Interviewer: How can a binder grip a site that combines a polar loop, rich in backbone hydrogen-bonding groups, with partly hydrophobic helical surface? The target is a ribbon-helix-helix CopG domain-containing protein from Limosilactobacillus: MPKQTTIRLPIELTQSVDELAERLGFSRSDIIKTAILRYLLTDRLNDFNETTVGSGNFVRTVIYLNDNLKGYLKQLSSATNTSINALIIYATLKTCDHYSKLLTELGL

The starting nanobody, numbered sequentially rather than by an antibody scheme, is: EVQLVESGGGLVQPGGSLRLSCTASGMTGSILAMGWYRQAPGNQRELAATILNNGFLKYADSVKGRFTISRDKNTVYLQMNSLKPEDTAVYYCHLVSLSSGLTIPQYWGQGTQVTVSS

Folding the sequences together gives this model.
């Protein structure tokens, strides 16, 4: 059963997520879950940097993750001494940067 | 099997320095991170410093400016300067490997005692 997971994203990042989501026909949650899959499961923090973004204002966002994915994020968080929230911010930044560039290159 | 061999602990006076080292062997995968955690009597184990494979560094606030972590291949070092009595603890080498599954294998050394006492 998917479990509710609450995250806090910088408002500036959330705006970028929502813009990308509109271009793709996705929800905000879809973009964030895509980010987790690509940059936390697949790429395993190859370019990780713990980023401070924006003015310090945050938006609460809820996503639903199954027990296996949530367990993996807890392990990654423990192994790197980095909060799950910070890991998701990293992944979401990478996702917005990558896919915004890709869609522009493809004329989408 | 992964083995972590630590050295460099000991007894020093306040203001002194020690250099810890830890060498990993028996790795079957890539290293994501290496670092040092410490545990004083009666306390939980806490991060002292860690270095990720991409060079990203993390330090506990209590050691910033006094401790420097570095890594050369499978060996991680912790240079500890301006040591204080509150740095007294067992220091454990920590290694995080990558795997193909949904697990993040972590390995711990046996620990080396650091005692800062006048």
């Amino acid at each position: 059963m998917p479990k509710q997971t609450t995250i806090r994203l910088p408002i500036e990042l959330t705006q970028s997520v929502d813009e990308l989501a509109e271009r793709l026909g996705f929800s905000r949650s879809d973009i964030i879950k895509t980010a987790i899959l690509r940059y936390l499961l697949t790429d395993r923090l190859n370019d990780f940097n713990e980023t401070t973004v924006g003015s310090g204002n945050f938006v609460r966002t809820v996503i639903y993750l199954n027990d296996n994915l949530k367990g993996y994020l807890k392990q990654l968080s423990s192994a790197t001494n980095t909060s799950i929230n910070a890991l998701i911010i990293y992944a979401t930044l990478k996702t917005c940067d990558h896919y915004s560039k890709l869609l522009t290159e493809l004329g989408l | 099997e992964v083995q972590l061999v630590e050295s460099g602990g000991g007894l020093v006076q306040p203001g002194g320095s020690l250099r810890l080292s830890c060498t990993a062997s028996g790795m079957t995968g890539s290293i994501l991170a290496m670092g040092w955690y410490r545990q004083a009597p009666g306390n939980q184990r806490e991060l002292a410093a860690t270095i990720l494979n991409n060079g990203f560094l993390k330090y506990a606030d209590s050691v910033k400016g006094r401790f420097t972590i570095s890594r050369d291949k499978n060996t991680v070092y912790l240079q500890m300067n301006s040591l204080k009595p509150e740095d007294t603890a067992v220091y454990y080498c920590h290694l995080v490997s990558l795997s193909s599954g949904l697990t993040i294998p972590q390995y711990w050394g046996q620990g080396t005692q650091v005692t800062v006492s006048s």

Designer: All structures and binding effects here come from computation, not measurement. Initially, the binder's CDR2 meets target loop residues Phe48 to Glu50, while CDR3 reaches target Arg44 and the helix from Tyr72 to Ala79.

Interviewer: What does the first trial, Asn53Ser in CDR2, do?

Designer: Predicted binding is much weaker, and the binder cannot be placed reliably. Asn53 has no steady target contact, so the contacts don't explain this.

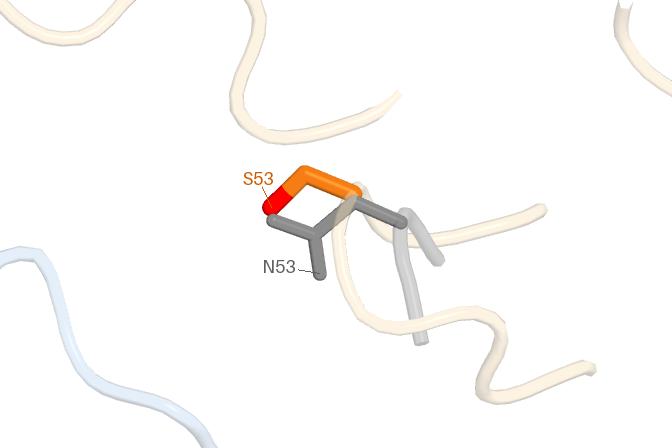
Asn53Ser, with the old side chain gray and the new orange; target residues, blue in close-ups, are too distant to appear. Here and below, any dashes link polar atoms that lie close in one sampled model; only those that persist from model to model count as bonds in the text.

Interviewer: And Phe56Lys?

Designer: It ranks worse. Phe56 rests against target Phe48, Asn49 and Glu50, whereas the lysine variant has no dependable pose. A long, charged side chain may suit that stretch poorly.

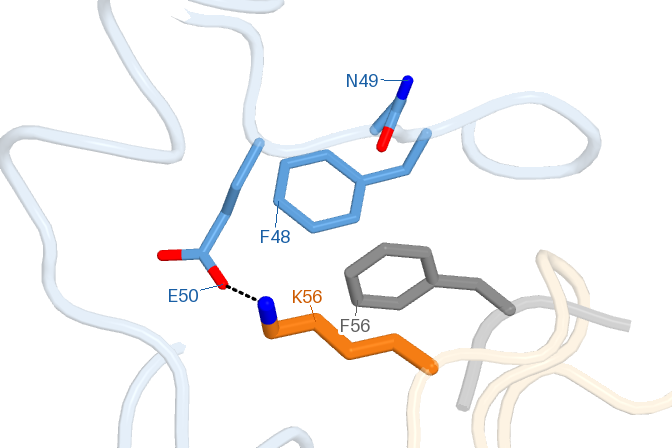
Phe56Lys beside target Phe48, Asn49 and Glu50.

Interviewer: What about Leu52Ser/Val96Asp?

Designer: Predicted affinity is far lower, with an uncertain pose. Leu52 normally touches target Phe48, and Val96 in CDR3 touches target Ala79. Polar replacements probably spoil this hydrophobic packing, though either could be responsible.

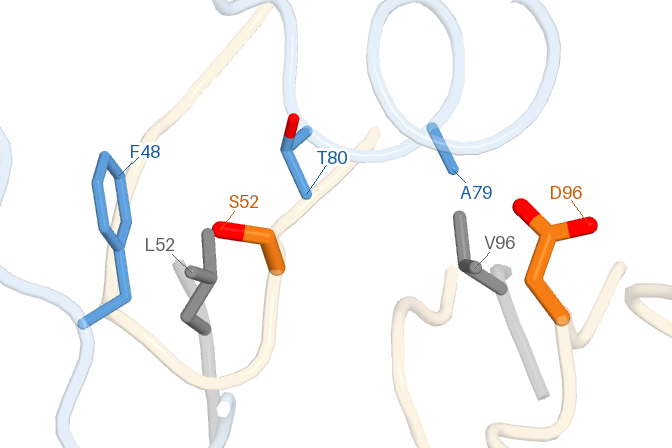
Leu52Ser/Val96Asp with target Phe48, Ala79 and Thr80.

Interviewer: How does Asn54Tyr/Phe56Asn/Gln106Tyr fare?

Designer: It ranks far worse. Asn54's hydrogen bond to the target's Phe48 backbone, Phe56's loop packing and Gln106's contact with target Ala79 give way to no trustworthy arrangement. The mutations' effects can't be separated.

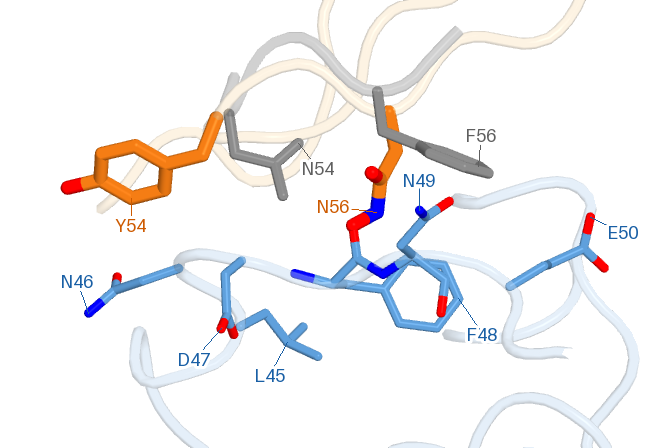
Asn54Tyr/Phe56Asn along target Leu45 to Glu50.

Interviewer: And Lys58Ile/Val96Trp/Gln106Leu?

Designer: Predicted binding is sharply reduced, and placement is unresolved. Isoleucine cannot reproduce Lys58's salt bridge to target Glu50 or its hydrogen bond to the Asn81 backbone. Tryptophan might also crowd target Ala79, where Val96 and Gln106 sit.

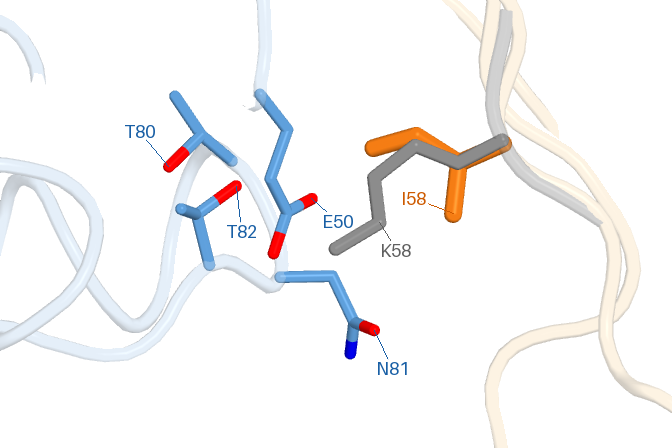
Lys58Ile laid onto the earlier pose, near target Glu50 and Asn81.

Interviewer: What happens with Asn54Gly/Ser99Gly?

Designer: Predicted binding is improved, making this the current lead. Asn54's bond to target Phe48 and Ser99's to Arg44 disappear; Gly54 only grazes target Leu45 and Asn46, and Gly99 has no steady partner. Elsewhere, binder His94 loses its packing against target Ala79, but CDR1's Ser30 and Leu32 meet target Arg44, and framework Tyr37 hydrogen-bonds to target Asn81. Either glycine may let the binder settle differently.

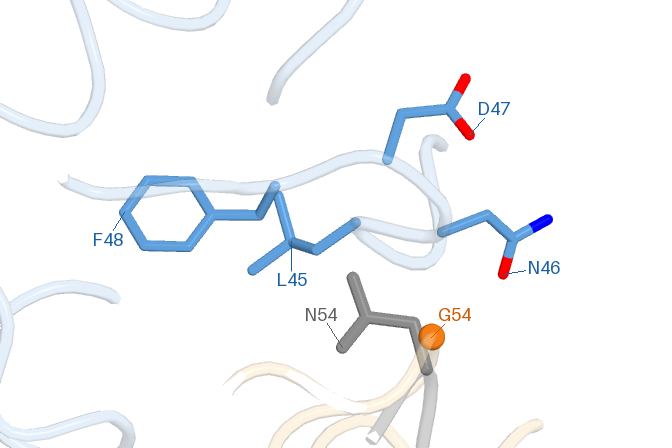
Asn54Gly beside target Leu45 to Phe48.

Interviewer: From there, what does Gly54Leu do?

Designer: It ranks far worse. Glycine lies lightly against the target loop, and with leucine no reliable pose emerges, suggesting that bulk fits badly here.

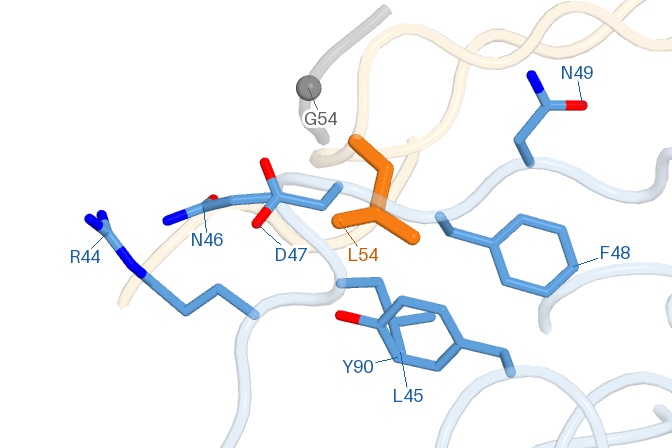
Gly54Leu laid onto the earlier pose, near target Arg44 to Asn49.

Interviewer: And Thr103Leu/Ile104His in CDR3?

Designer: Predicted binding is much weaker, with the pose in doubt. Thr103 only brushes the target helix, but Ile104 nestles against its Tyr72, Gln75 and Leu76. Losing that hydrophobic fit is a plausible cause, although the trial doesn't isolate it.

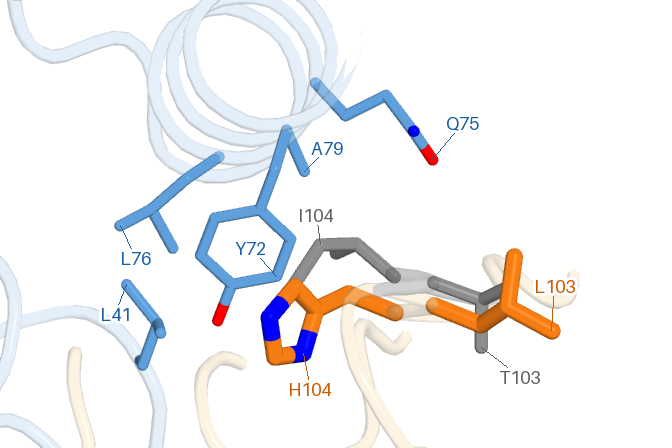
Thr103Leu/Ile104His laid onto the earlier pose, near target Tyr72, Gln75 and Leu76.

Interviewer: What about Leu32Val/Asn53Ser/Phe56Thr?

Designer: The modelled interface improves, and all three are carried forward. Binder position 32 moves from target Arg44 to Leu45. Asn53, by now hydrogen-bonded to target Arg44 and Asn46, becomes a serine that bonds to the Leu45 and Phe48 backbone. Thr56 trades aromatic packing for hydrogen bonds to target Asn49 and the Glu50 backbone. The binder's own backbone joins in, Gly54 bonding to Phe48 and Asn49, and Gly55 to Asn49.

This network plausibly outweighs losing Ser30's contact with target Arg44 and Ile104's bond to target Gln75. Since Asn53Ser alone ranks far worse in the starting design, its effect apparently depends on its neighbours.

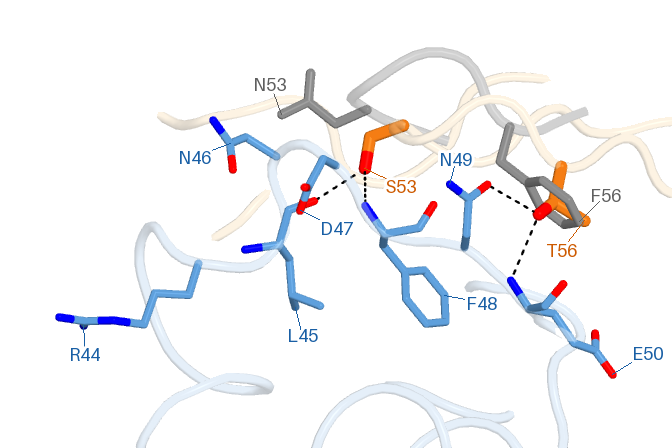
Asn53Ser/Phe56Thr along target Arg44 to Glu50.

Interviewer: How does Val32Ser/Gly54Leu/His94Tyr compare?

Designer: Predicted affinity is far lower, and the binder adopts a different pose. Positions 32 and 54 leave the target loop: Ser32 bonds to target Ser16, and Leu54 lies among target Glu19, Leu20 and Arg23. His94 skims target Ala79, while Tyr94 has no steady partner. New contacts need not mean a better interface.

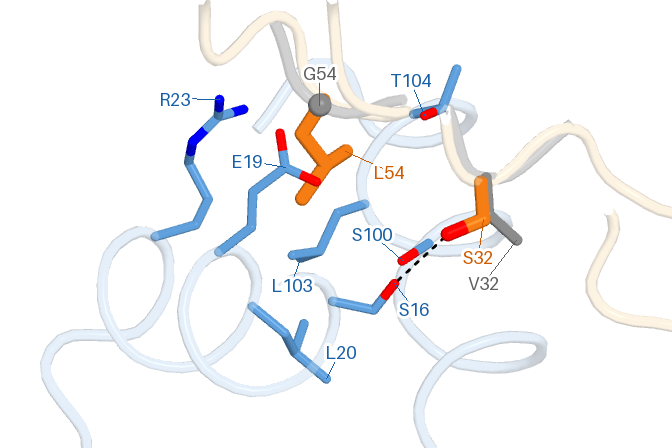
Val32Ser/Gly54Leu, with the old binder laid onto the new pose, near target Ser16, Glu19, Leu20 and Arg23.

Interviewer: And Leu98Ser in CDR3?

Designer: Predicted binding is much stronger, and this becomes the current lead. Leucine touches target Thr42, Asp43 and Leu45; serine keeps only Asp43. However, the backbones of binder Gly99 and Thr103 now hydrogen-bond to Thr42, and Ile104 packs against it, though binder Leu102 leaves target Leu41. The smaller side chain seems to let CDR3 close around Thr42.

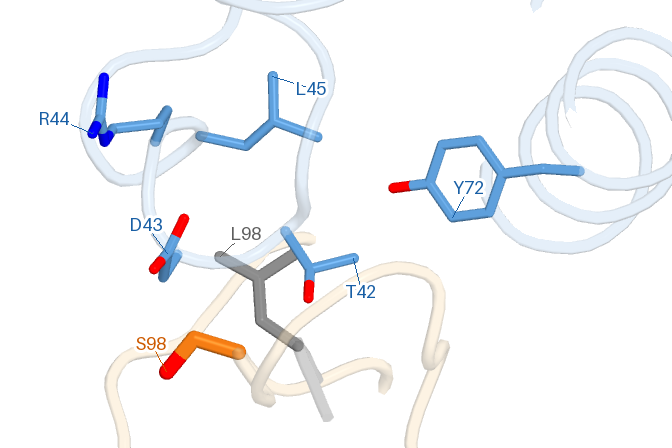
Leu98Ser with target Thr42 to Leu45 and Tyr72.

Interviewer: What comes of Val96Phe/Ile104Tyr?

Designer: The modelled interface deteriorates badly. Phe96 reaches beyond target Ala79 to Thr42, Leu76 and Thr80, but Tyr104 lacks isoleucine's contacts with Thr42 and Leu76. Binder Ser98 also leaves target Asp43, and Leu52 leaves Asn49. One or both rings may be too large for a close fit.

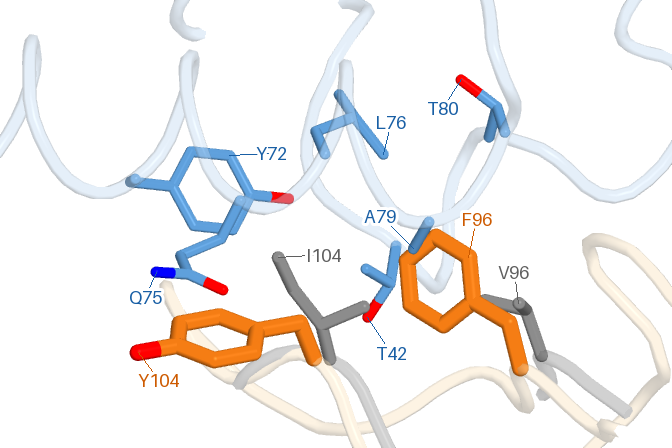
Val96Phe/Ile104Tyr with target Thr42, Tyr72, Leu76 and Ala79.

Interviewer: What about Gly54Ala?

Designer: It ranks worse. Alanine keeps the backbone bond to target Phe48 and adds packing from Asp47 to Asn49, but binder positions 54 and 55 both lose their bonds to Asn49. Even a methyl group appears to disturb the geometry.

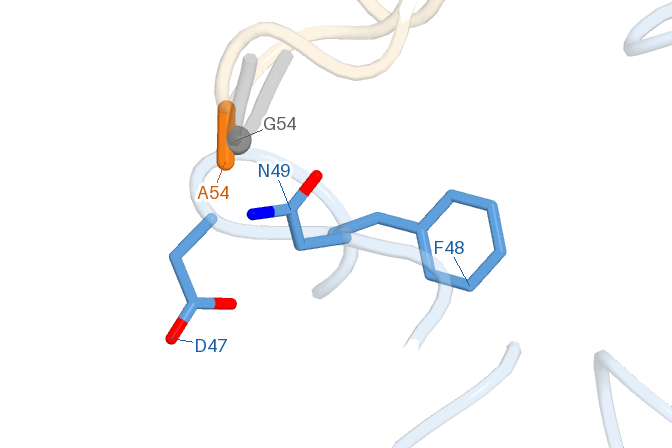
Gly54Ala beside target Asp47, Phe48 and Asn49.

Interviewer: And Val32Lys in CDR1?

Designer: Predicted binding is reduced. Valine sits against target Thr42 and Leu45; lysine keeps only Leu45, adding a bond to its backbone. Binder Ser53 loses its own bond there and its contact with target Asn46. Lysine may displace it, a cost apparently not repaid by Gly99's new backbone bond to target Asp43.

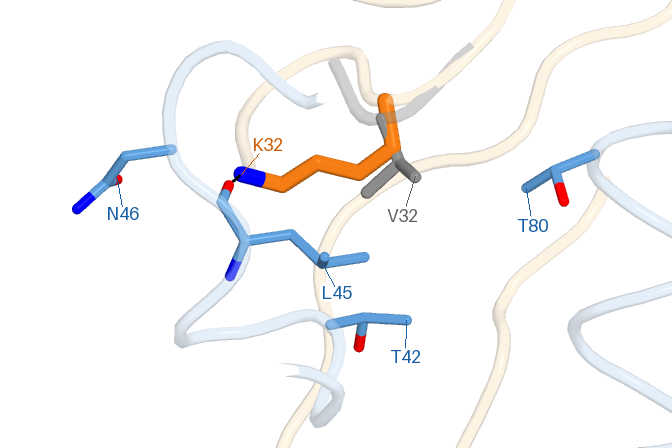
Val32Lys with target Thr42, Leu45, Asn46 and Thr80.

Interviewer: How does Gly54Gln do?

Designer: Predicted affinity is lower. Glutamine bonds to the target's Asn46 backbone and touches Asp47, but glycine's bonds to target Phe48 and Asn49 vanish, along with Ser53's to Phe48 and Gly55's to Asn49. The side chain seems a poor substitute for that network.

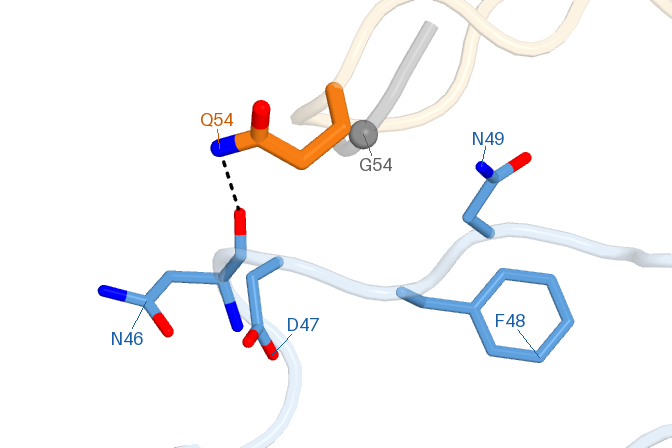
Gly54Gln beside target Asn46 to Asn49.

Interviewer: And Gly54Leu on the current lead?

Designer: Here too, predicted binding is weaker. Leucine merely rests against target Asp47, and the same hydrogen bonds disappear as with glutamine, again suggesting too little room.

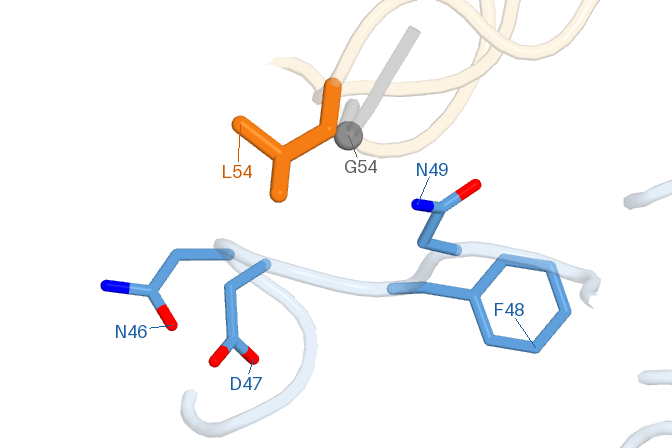
Gly54Leu beside target Asn46 to Asn49.

Interviewer: Which design ranks best overall?

Designer: The one carrying Leu32Val/Asn53Ser/Asn54Gly/Phe56Thr/Leu98Ser/Ser99Gly, which ranks far better than the start and has a confidently predicted interface: EVQLVESGGGLVQPGGSLRLSCTASGMTGSIVAMGWYRQAPGNQRELAATILSGGTLKYADSVKGRFTISRDKNTVYLQMNSLKPEDTAVYYCHLVSSGSGLTIPQYWGQGTQVTVSS

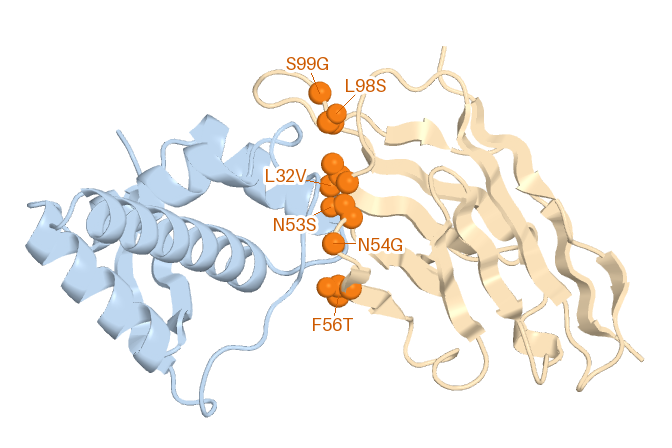
The final complex, with the target pale blue, the binder pale orange and the mutated side chains as orange spheres.

Interviewer: So what does this target want from a binder?

Designer: The predictions favor small residues that bring CDR2 close enough to hydrogen-bond along target Leu45 to Glu50: Ser53, Gly54, Gly55 and Thr56, with a compact Val32 nearby. Gly54 outranks every single replacement tried, whereas Ser53 and Thr56 are supported only as part of a combination. In CDR3, they favor a small serine at 98, with the neighbouring backbone bonding to target Thr42.

Around these, they favor keeping aliphatic side chains: Leu52 against target Phe48, Val96 against Ala79, and Ile104 against Thr42, Tyr72 and Leu76. Binder Lys58 supplies a positive charge for target Glu50, and Tyr37 a hydrogen bond to Asn81, though none of these positions is tested alone. Avoid a side chain at 54, lysine at 32, and combinations that put polar or bulky aromatic residues into the aliphatic contacts.